Client: The target is a DUF2147 domain-containing protein from Hyphomicrobiales.

Target sequence: MAGSFRRVAALAAFVLAATPAFADNYPISGRWGVSTSSAPGPVDCAQLRVITFNGNQRTDTGSGVPTYRNRTVRPNGTTEFSVVDVFTTGQISNAHTSYTLKLIDADRVDMNQQRGGLVKLRKCK

Starting minibinder: PPDIEELPDLDKDDWDIIYRLARYIGGDGYRYILYAYLSGSSENSRYEIIDIFESALEELEEEEEQ

In silico complex, binder last:
Amino acid sequence: MAGSFRRVAALAAFVLAATPAFADNYPISGRWGVSTSSAPGPVDCAQLRVITFNGNQRTDTGSGVPTYRNRTVRPNGTTEFSVVDVFTTGQISNAHTSYTLKLIDADRVDMNQQRGGLVKLRKCK
Amino acid sequence: PPDIEELPDLDKDDWDIIYRLARYIGGDGYRYILYAYLSGSSENSRYEIIDIFESALEELEEEEEQ
């Protein structure tokens, strides 16, 4: 069994219907602005790139990808989590990216992306 | 929404990932869809998207070998 029907099956692999068997909620929720502000507490996100975590899905105003969904969320201690997200829209369905979330406090999270580096998140007011 | 602008220079390897993936999923026309995801993204998000494209390509190549 080989040849062209496998490429057609590969096209079908970009269907959005793929669901993770091990997905958990993200360890944070709500709207988080990308900011290096030193001010204490939540920040005003009106002018910021915003990443929104809702259950096992996130959106990102700085991304052309409409929605990410986690495949796995694995704790590493009490304040750090290793996360694998999958791409959940369009023609691409089983692709993934990895990063860590380090919960500094209720209003600050460091998101460290393997290729993209450190993204500092602050809770939106 | 992000501003529409020419994507900053991607290196040759990243463009190759887009080209190869497009051919697997339905041919050359899909390059425009893949490029659109990158062109609408901040720098960090572009790197995430490249990781996503690389992993998709690896999976499709493994399936073809089966």

Consultant: All structures and outcomes here are model predictions, not experimental measurements.

Client: The first trial is N to I at position 44, in the binder's third helix. How does it fare?

Consultant: It is inferior by the score. N44 hydrogen-bonds to target R49 and the G116 backbone, and rests against V119. Isoleucine's side chain cannot make those bonds, which may be why the variant has no reliable placement.

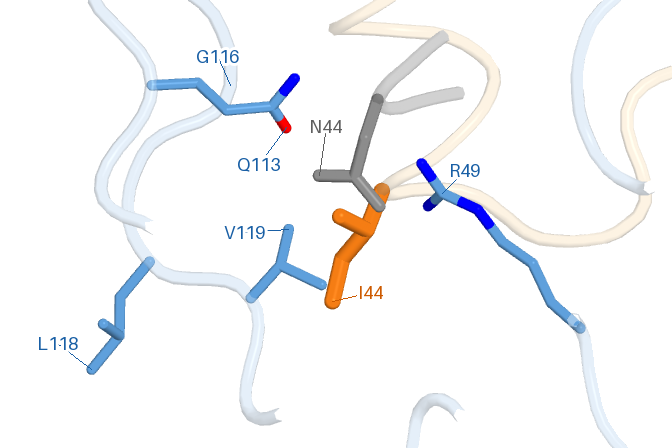
N to I at position 44 near target R49, G116 and V119, with the old side chain gray, the new one orange and target residues blue. Dashes in these pictures mark polar contacts in a single prediction; the text goes by what most predictions agree on, which may be fewer bonds.

Client: What about S to A at position 45 with E to D at 48?

Consultant: Predicted binding is reduced. S45 hydrogen-bonds to target R49, D60 and G62, while E48 reaches R58 and Q113. Losing a hydroxyl and shortening the acid could each weaken this network, and the docking becomes uncertain.

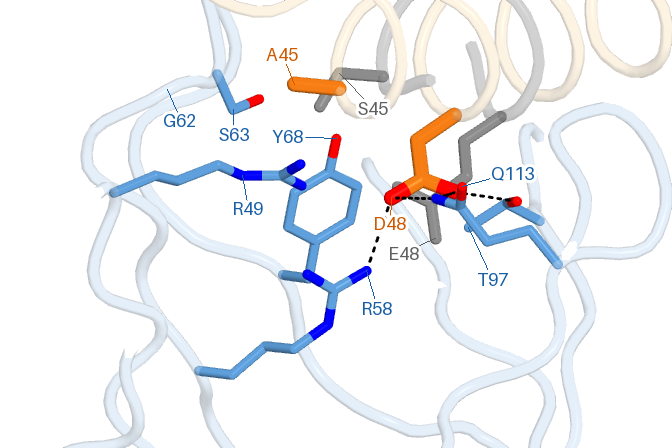
S to A at 45 and E to D at 48, near target R49, R58, G62 and Q113.

Client: And D to L at position 51 with I to H at 52?

Consultant: That pair is predicted to be severely damaging. D51 forms a salt bridge with target R115, and I52 lies against Y68, F87 and A95 through T97. One replacement removes a charge and the other introduces a polar ring, but without a dependable complex I cannot separate their effects.

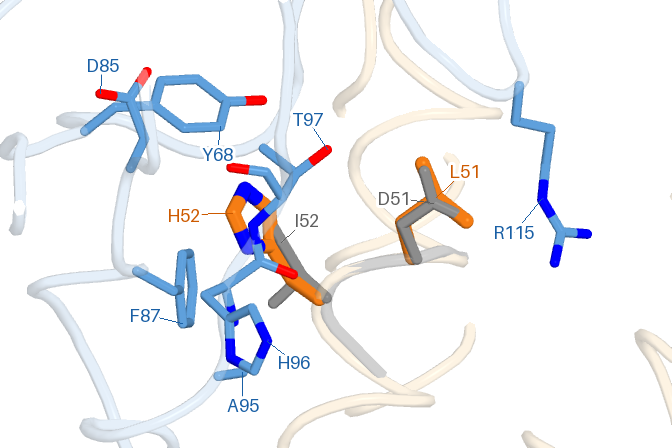
D to L at 51 and I to H at 52, overlaid on the earlier pose near target F87, H96 and R115.

Client: Next come D to K at position 28, S to D at 42 and I to G at 52.

Consultant: Predicted binding is improved, and all three enter the current lead. In the loop before the third helix, D42 trades serine's hydrogen bonds to target R49 and G62 for a salt bridge with R49. G52 only grazes the surface isoleucine covered, and position 28 stays off the interface. The binder shifts, bringing its L21 and I25 against target I92. Removing bulk may permit that shift, though no single replacement can take the credit.

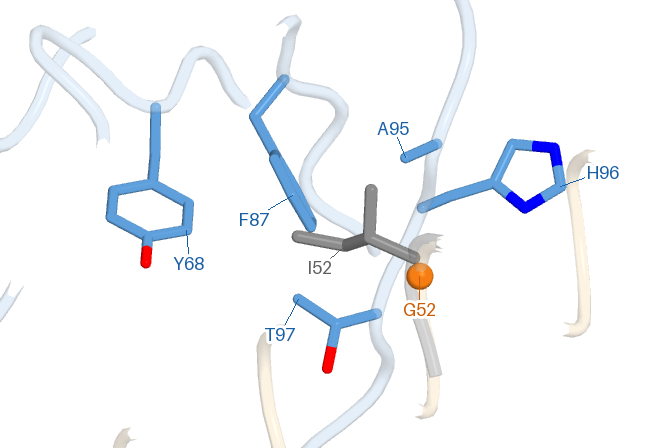
I to G at 52, beside target Y68, F87, A95, H96 and T97.

Client: What happens with G to F at position 52 and A to V at 56?

Consultant: The variant is far inferior by the score and cannot be placed with certainty. Both small residues lie lightly against the target, G52 by F87, A95 and H96, and A56 by I92 through A95. Enlarging them together probably crowds this face of the helix.

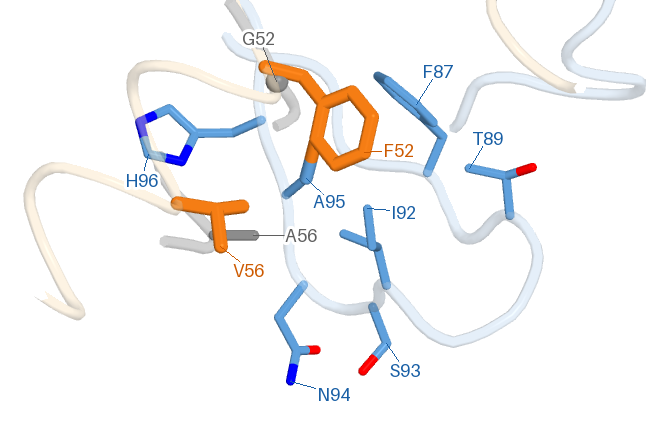
G to F at 52 and A to V at 56, near target F87, I92, A95 and H96.

Client: How about N to R at position 44?

Consultant: Predicted binding is sharply reduced, with no clear binding arrangement. Asparagine hydrogen-bonds to target R49 while fitting against G116 and V119. Arginine is much longer and would bring positive charge near R49, so crowding and repulsion are both plausible.

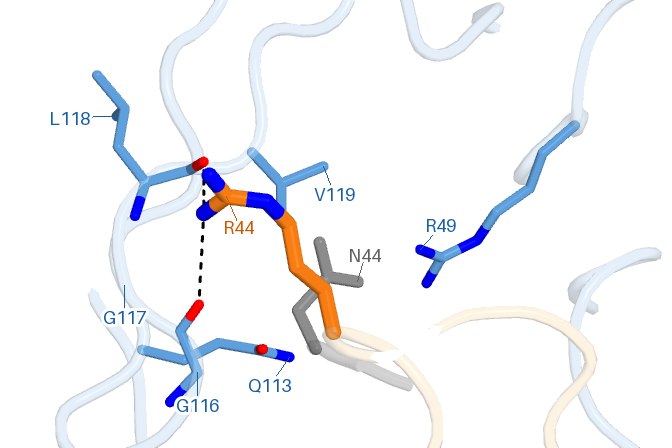
N to R at 44, near target R49, G116 and V119.

Client: And D to N at position 42?

Consultant: It is predicted to be damaging. N42 hydrogen-bonds to target R49 and the G62 backbone, but the salt bridge is gone. Since the two side chains are similar in size, the negative charge seems to matter.

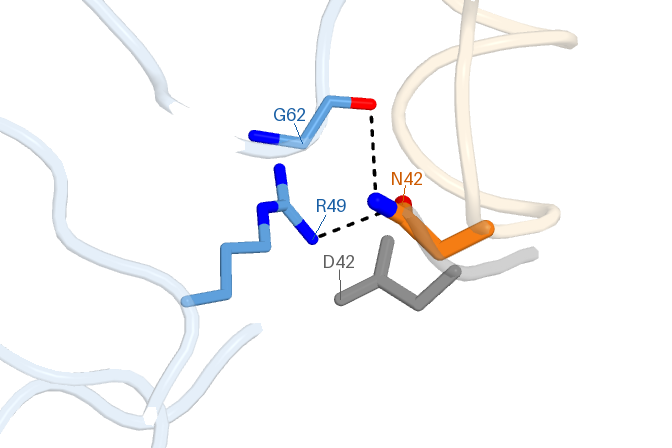
D to N at 42, beside target R49 and G62.

Client: What of N to L at position 44, Y to A at 47 and I to E at 49?

Consultant: Together they are inferior by the score, and the docking is unresolved. The binder gives up the amide that bonds to target R49, the ring lying against R115 and G116, and a hydrophobic contact with V65. Any of these could contribute.

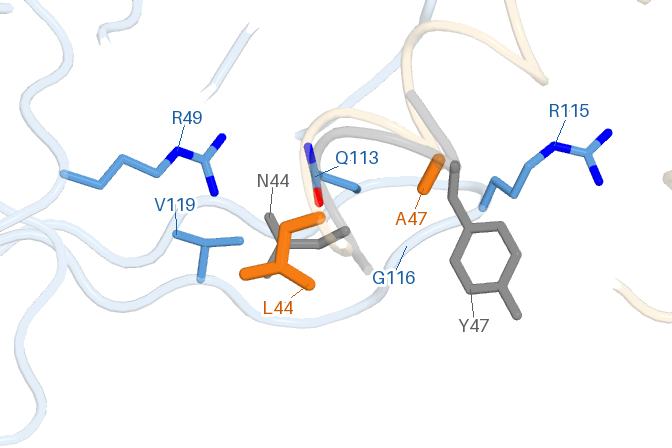
N to L at 44 and Y to A at 47, near target R49, R115, G116 and V119.

Client: Does F to Q at position 53 make a difference?

Consultant: Predicted binding is essentially unchanged, so the current lead keeps F53. Its ring rests on target T89 and I92, whereas glutamine hydrogen-bonds to T89. The polar contact may offset the lost packing.

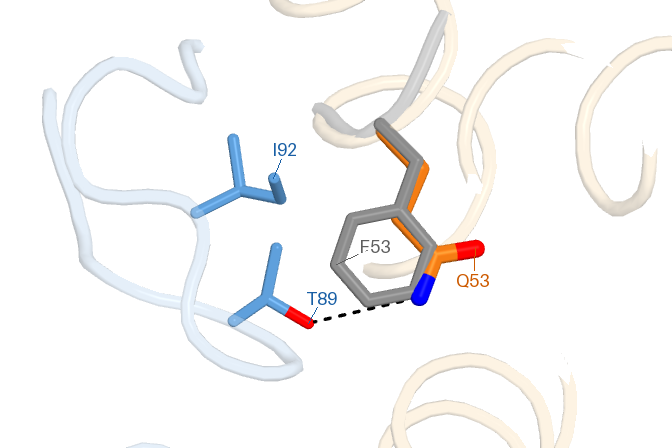
F to Q at 53, beside target T89 and I92.

Client: Then E to F at position 48 with D to G at 51?

Consultant: This is predicted to be very damaging, and no trustworthy complex emerges. Phenylalanine cannot reproduce E48's polar links to target R58 and Q113. D51 only brushes H96 and R115 in the current lead, but glycine could also loosen the helix.

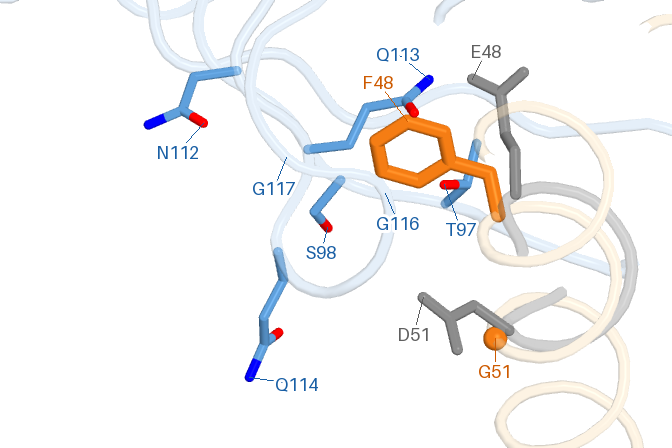
E to F at 48 and D to G at 51, overlaid on the earlier pose near target T97, Q113 and G116.

Client: What about E to Q at position 48 alone?

Consultant: It is superior by the score and joins the current lead. E48 forms a salt bridge with target R58 but also sits near the acidic D60 and D85. Q48 hydrogen-bonds to R58 and, through its backbone, to T97. A neutral amide of the same length probably preserves the reach while relieving repulsion.

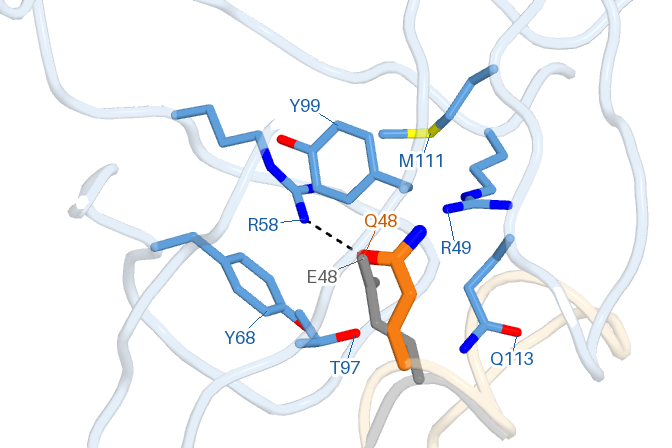
E to Q at 48, near target R58, Y68, T97 and Q113.

Client: And I to T at position 49?

Consultant: Predicted binding is reduced. Isoleucine skims target S63, V65, Y68 and F87, and threonine actually makes firmer contact with V65 and F87, so the local contacts do not explain it. The loss of binder S41's backbone bond to target G62 may play a part.

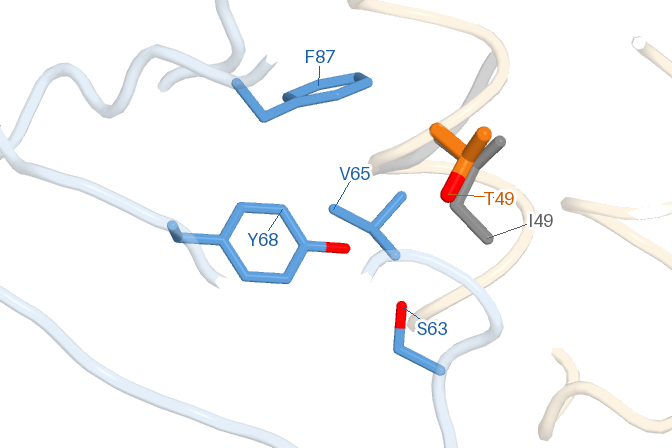
I to T at 49, near target S63, V65, Y68 and F87.

Client: How do Y to R at position 32 and Y to E at 47 fare?

Consultant: They are predicted to be tolerated, with no clear gain, and are not kept. Position 32 makes no lasting contact either way. E47 retains tyrosine's contacts with target R115 and G116 and adds a salt bridge to R115, perhaps offset by lost bonds from binder S39 and S41 to the target backbone.

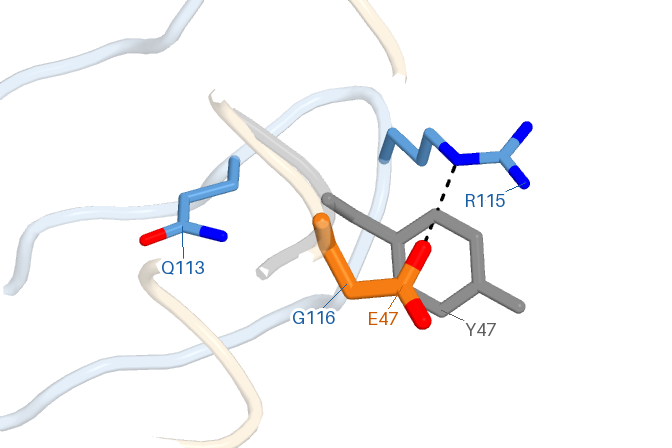
Y to E at 47, beside target Q113, R115 and G116.

Client: What does N to A at position 44 do?

Consultant: The design is inferior by the score. In the current lead, N44 bonds to target R49 and the backbones of G116 and G117, and touches V119. Alanine makes only a backbone bond to Q113. With smaller and larger substitutes both faring worse, asparagine's compact polar group appears important.

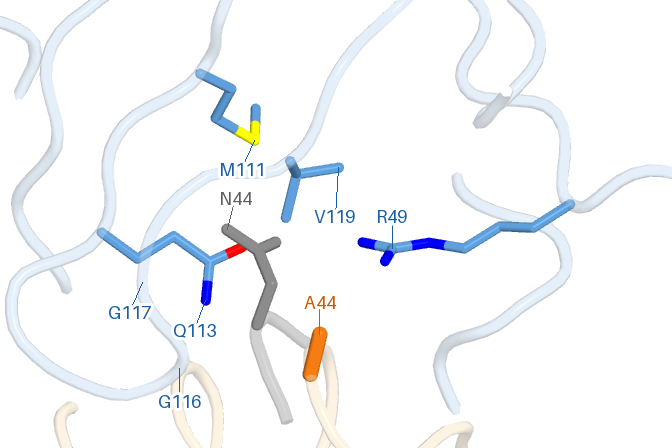
N to A at 44, near target R49, Q113, G116, G117 and V119.

Client: Next, R to K at position 23 with I to M at 50?

Consultant: The pair is predicted to be advantageous, and both pass into the current lead. Position 23, in the first helix, stays away from the target, while M50 grazes target R115 much as isoleucine does. New hydrogen bonds join binder Y47's backbone to target Q113 and binder D51 to target T97. The replaced residues' own contacts do not explain the gain.

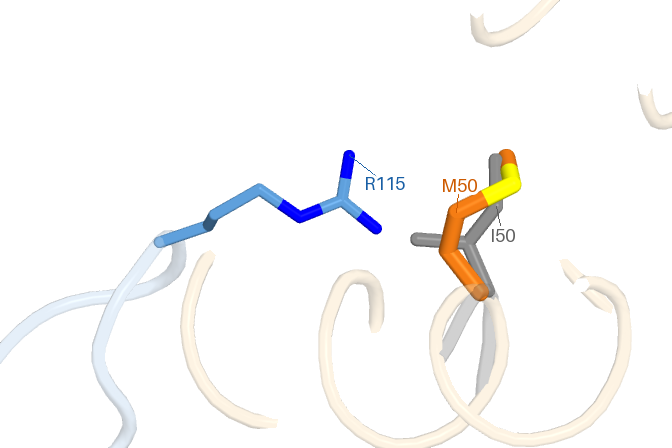
I to M at 50, beside target R115.

Client: What about N to A at position 44, Y to E at 47 and Q to D at 48?

Consultant: Predicted binding is greatly reduced. E47 gains a salt bridge with target R115, but A44 loses the bond to R49. D48 hydrogen-bonds to T97 yet no longer reaches R58, and it returns negative charge to a site near target acids. These drawbacks may add up.

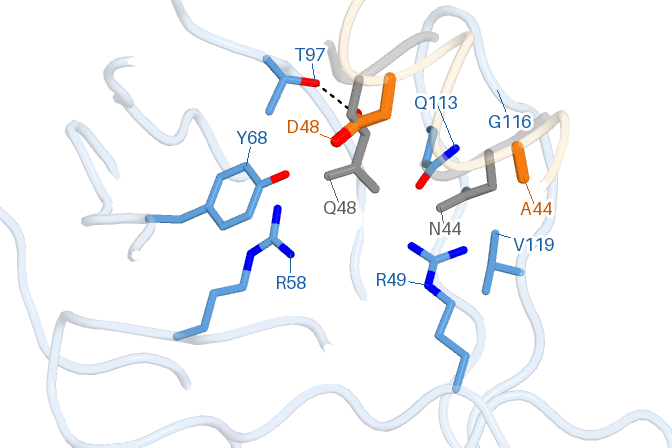
N to A at 44 and Q to D at 48, near target R49, R58, T97 and Q113.

Client: And N to A at position 44 and Y to E at 47, with I to T at 49?

Consultant: That combination is inferior by the score. A44 again loses target R49, E47 pairs with R115, and T49 only skims V65 and F87. The drop is smaller than in the previous trial, which suggests, without isolating it, that D48 is costly.

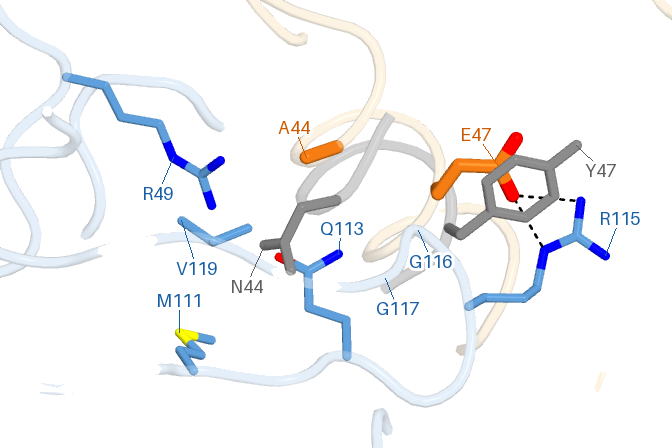
N to A at 44 and Y to E at 47, near target R49, Q113, R115 and G116.

Client: How about D to S at position 11, I to L at 33 and S to A at 45?

Consultant: Predicted binding is about the same, and the current lead stands. Position 11 is off the interface, and either residue at 33 just brushes target I92. A45 loses serine's bond to the G62 backbone, which appears dispensable in this setting.

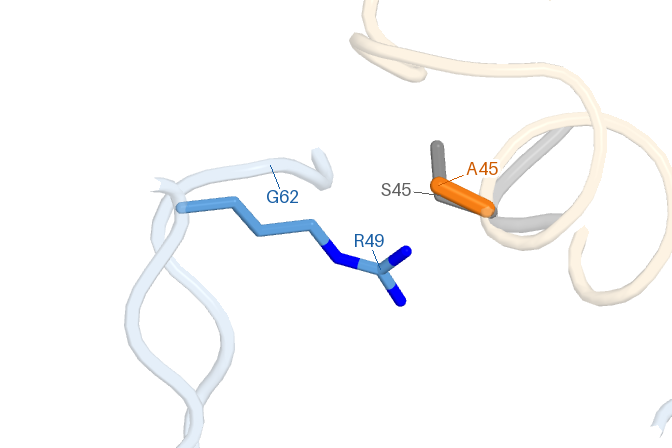
S to A at 45, beside target R49 and G62.

Client: Which design comes out best overall?

Consultant: The current lead, which is far superior to the start by the score and has a confidently predicted interface. It carries K23, K28, D42, Q48, M50 and G52.

Final sequence: PPDIEELPDLDKDDWDIIYRLAKYIGGKGYRYILYAYLSGSDENSRYQIMDGFESALEELEEEEEQ

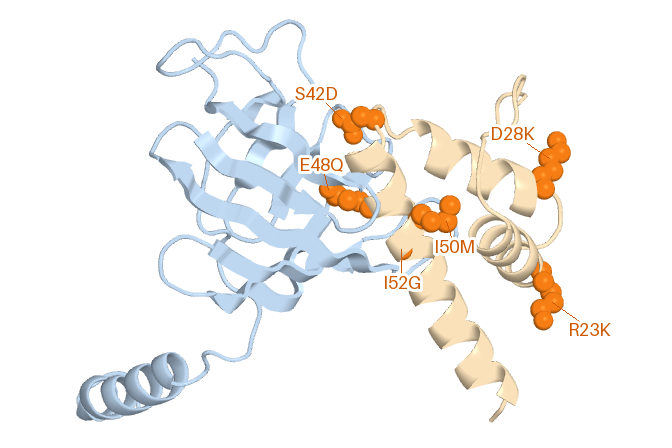
The final complex, with the target pale blue, the binder pale orange and side chains that differ from the start as orange spheres.

Client: So what does this target want from a binder?

Consultant: The predictions favor an interface carried by the third helix and the loop before it. They favor aspartate at 42 to pair with target R49, asparagine at 44 to link R49 with the G116 and G117 backbone, and neutral glutamine at 48 to reach R58 amid acidic neighbors.

The best design also sets binder D51 against target T97, Q113 and R115, and keeps 52 and 56 small, with G52 bonding backbone to backbone with target H96, though these positions are only tested in combinations. Hydrophobic binder residues L21, I25 and F53 cover target I92. Positions 45, 47 and 53 appear more forgiving.

The predictions argue against replacing N44, neutralizing D42 or putting threonine at 49, and, less certainly, against an acid or aromatic ring at 48 and added bulk at 52 and 56.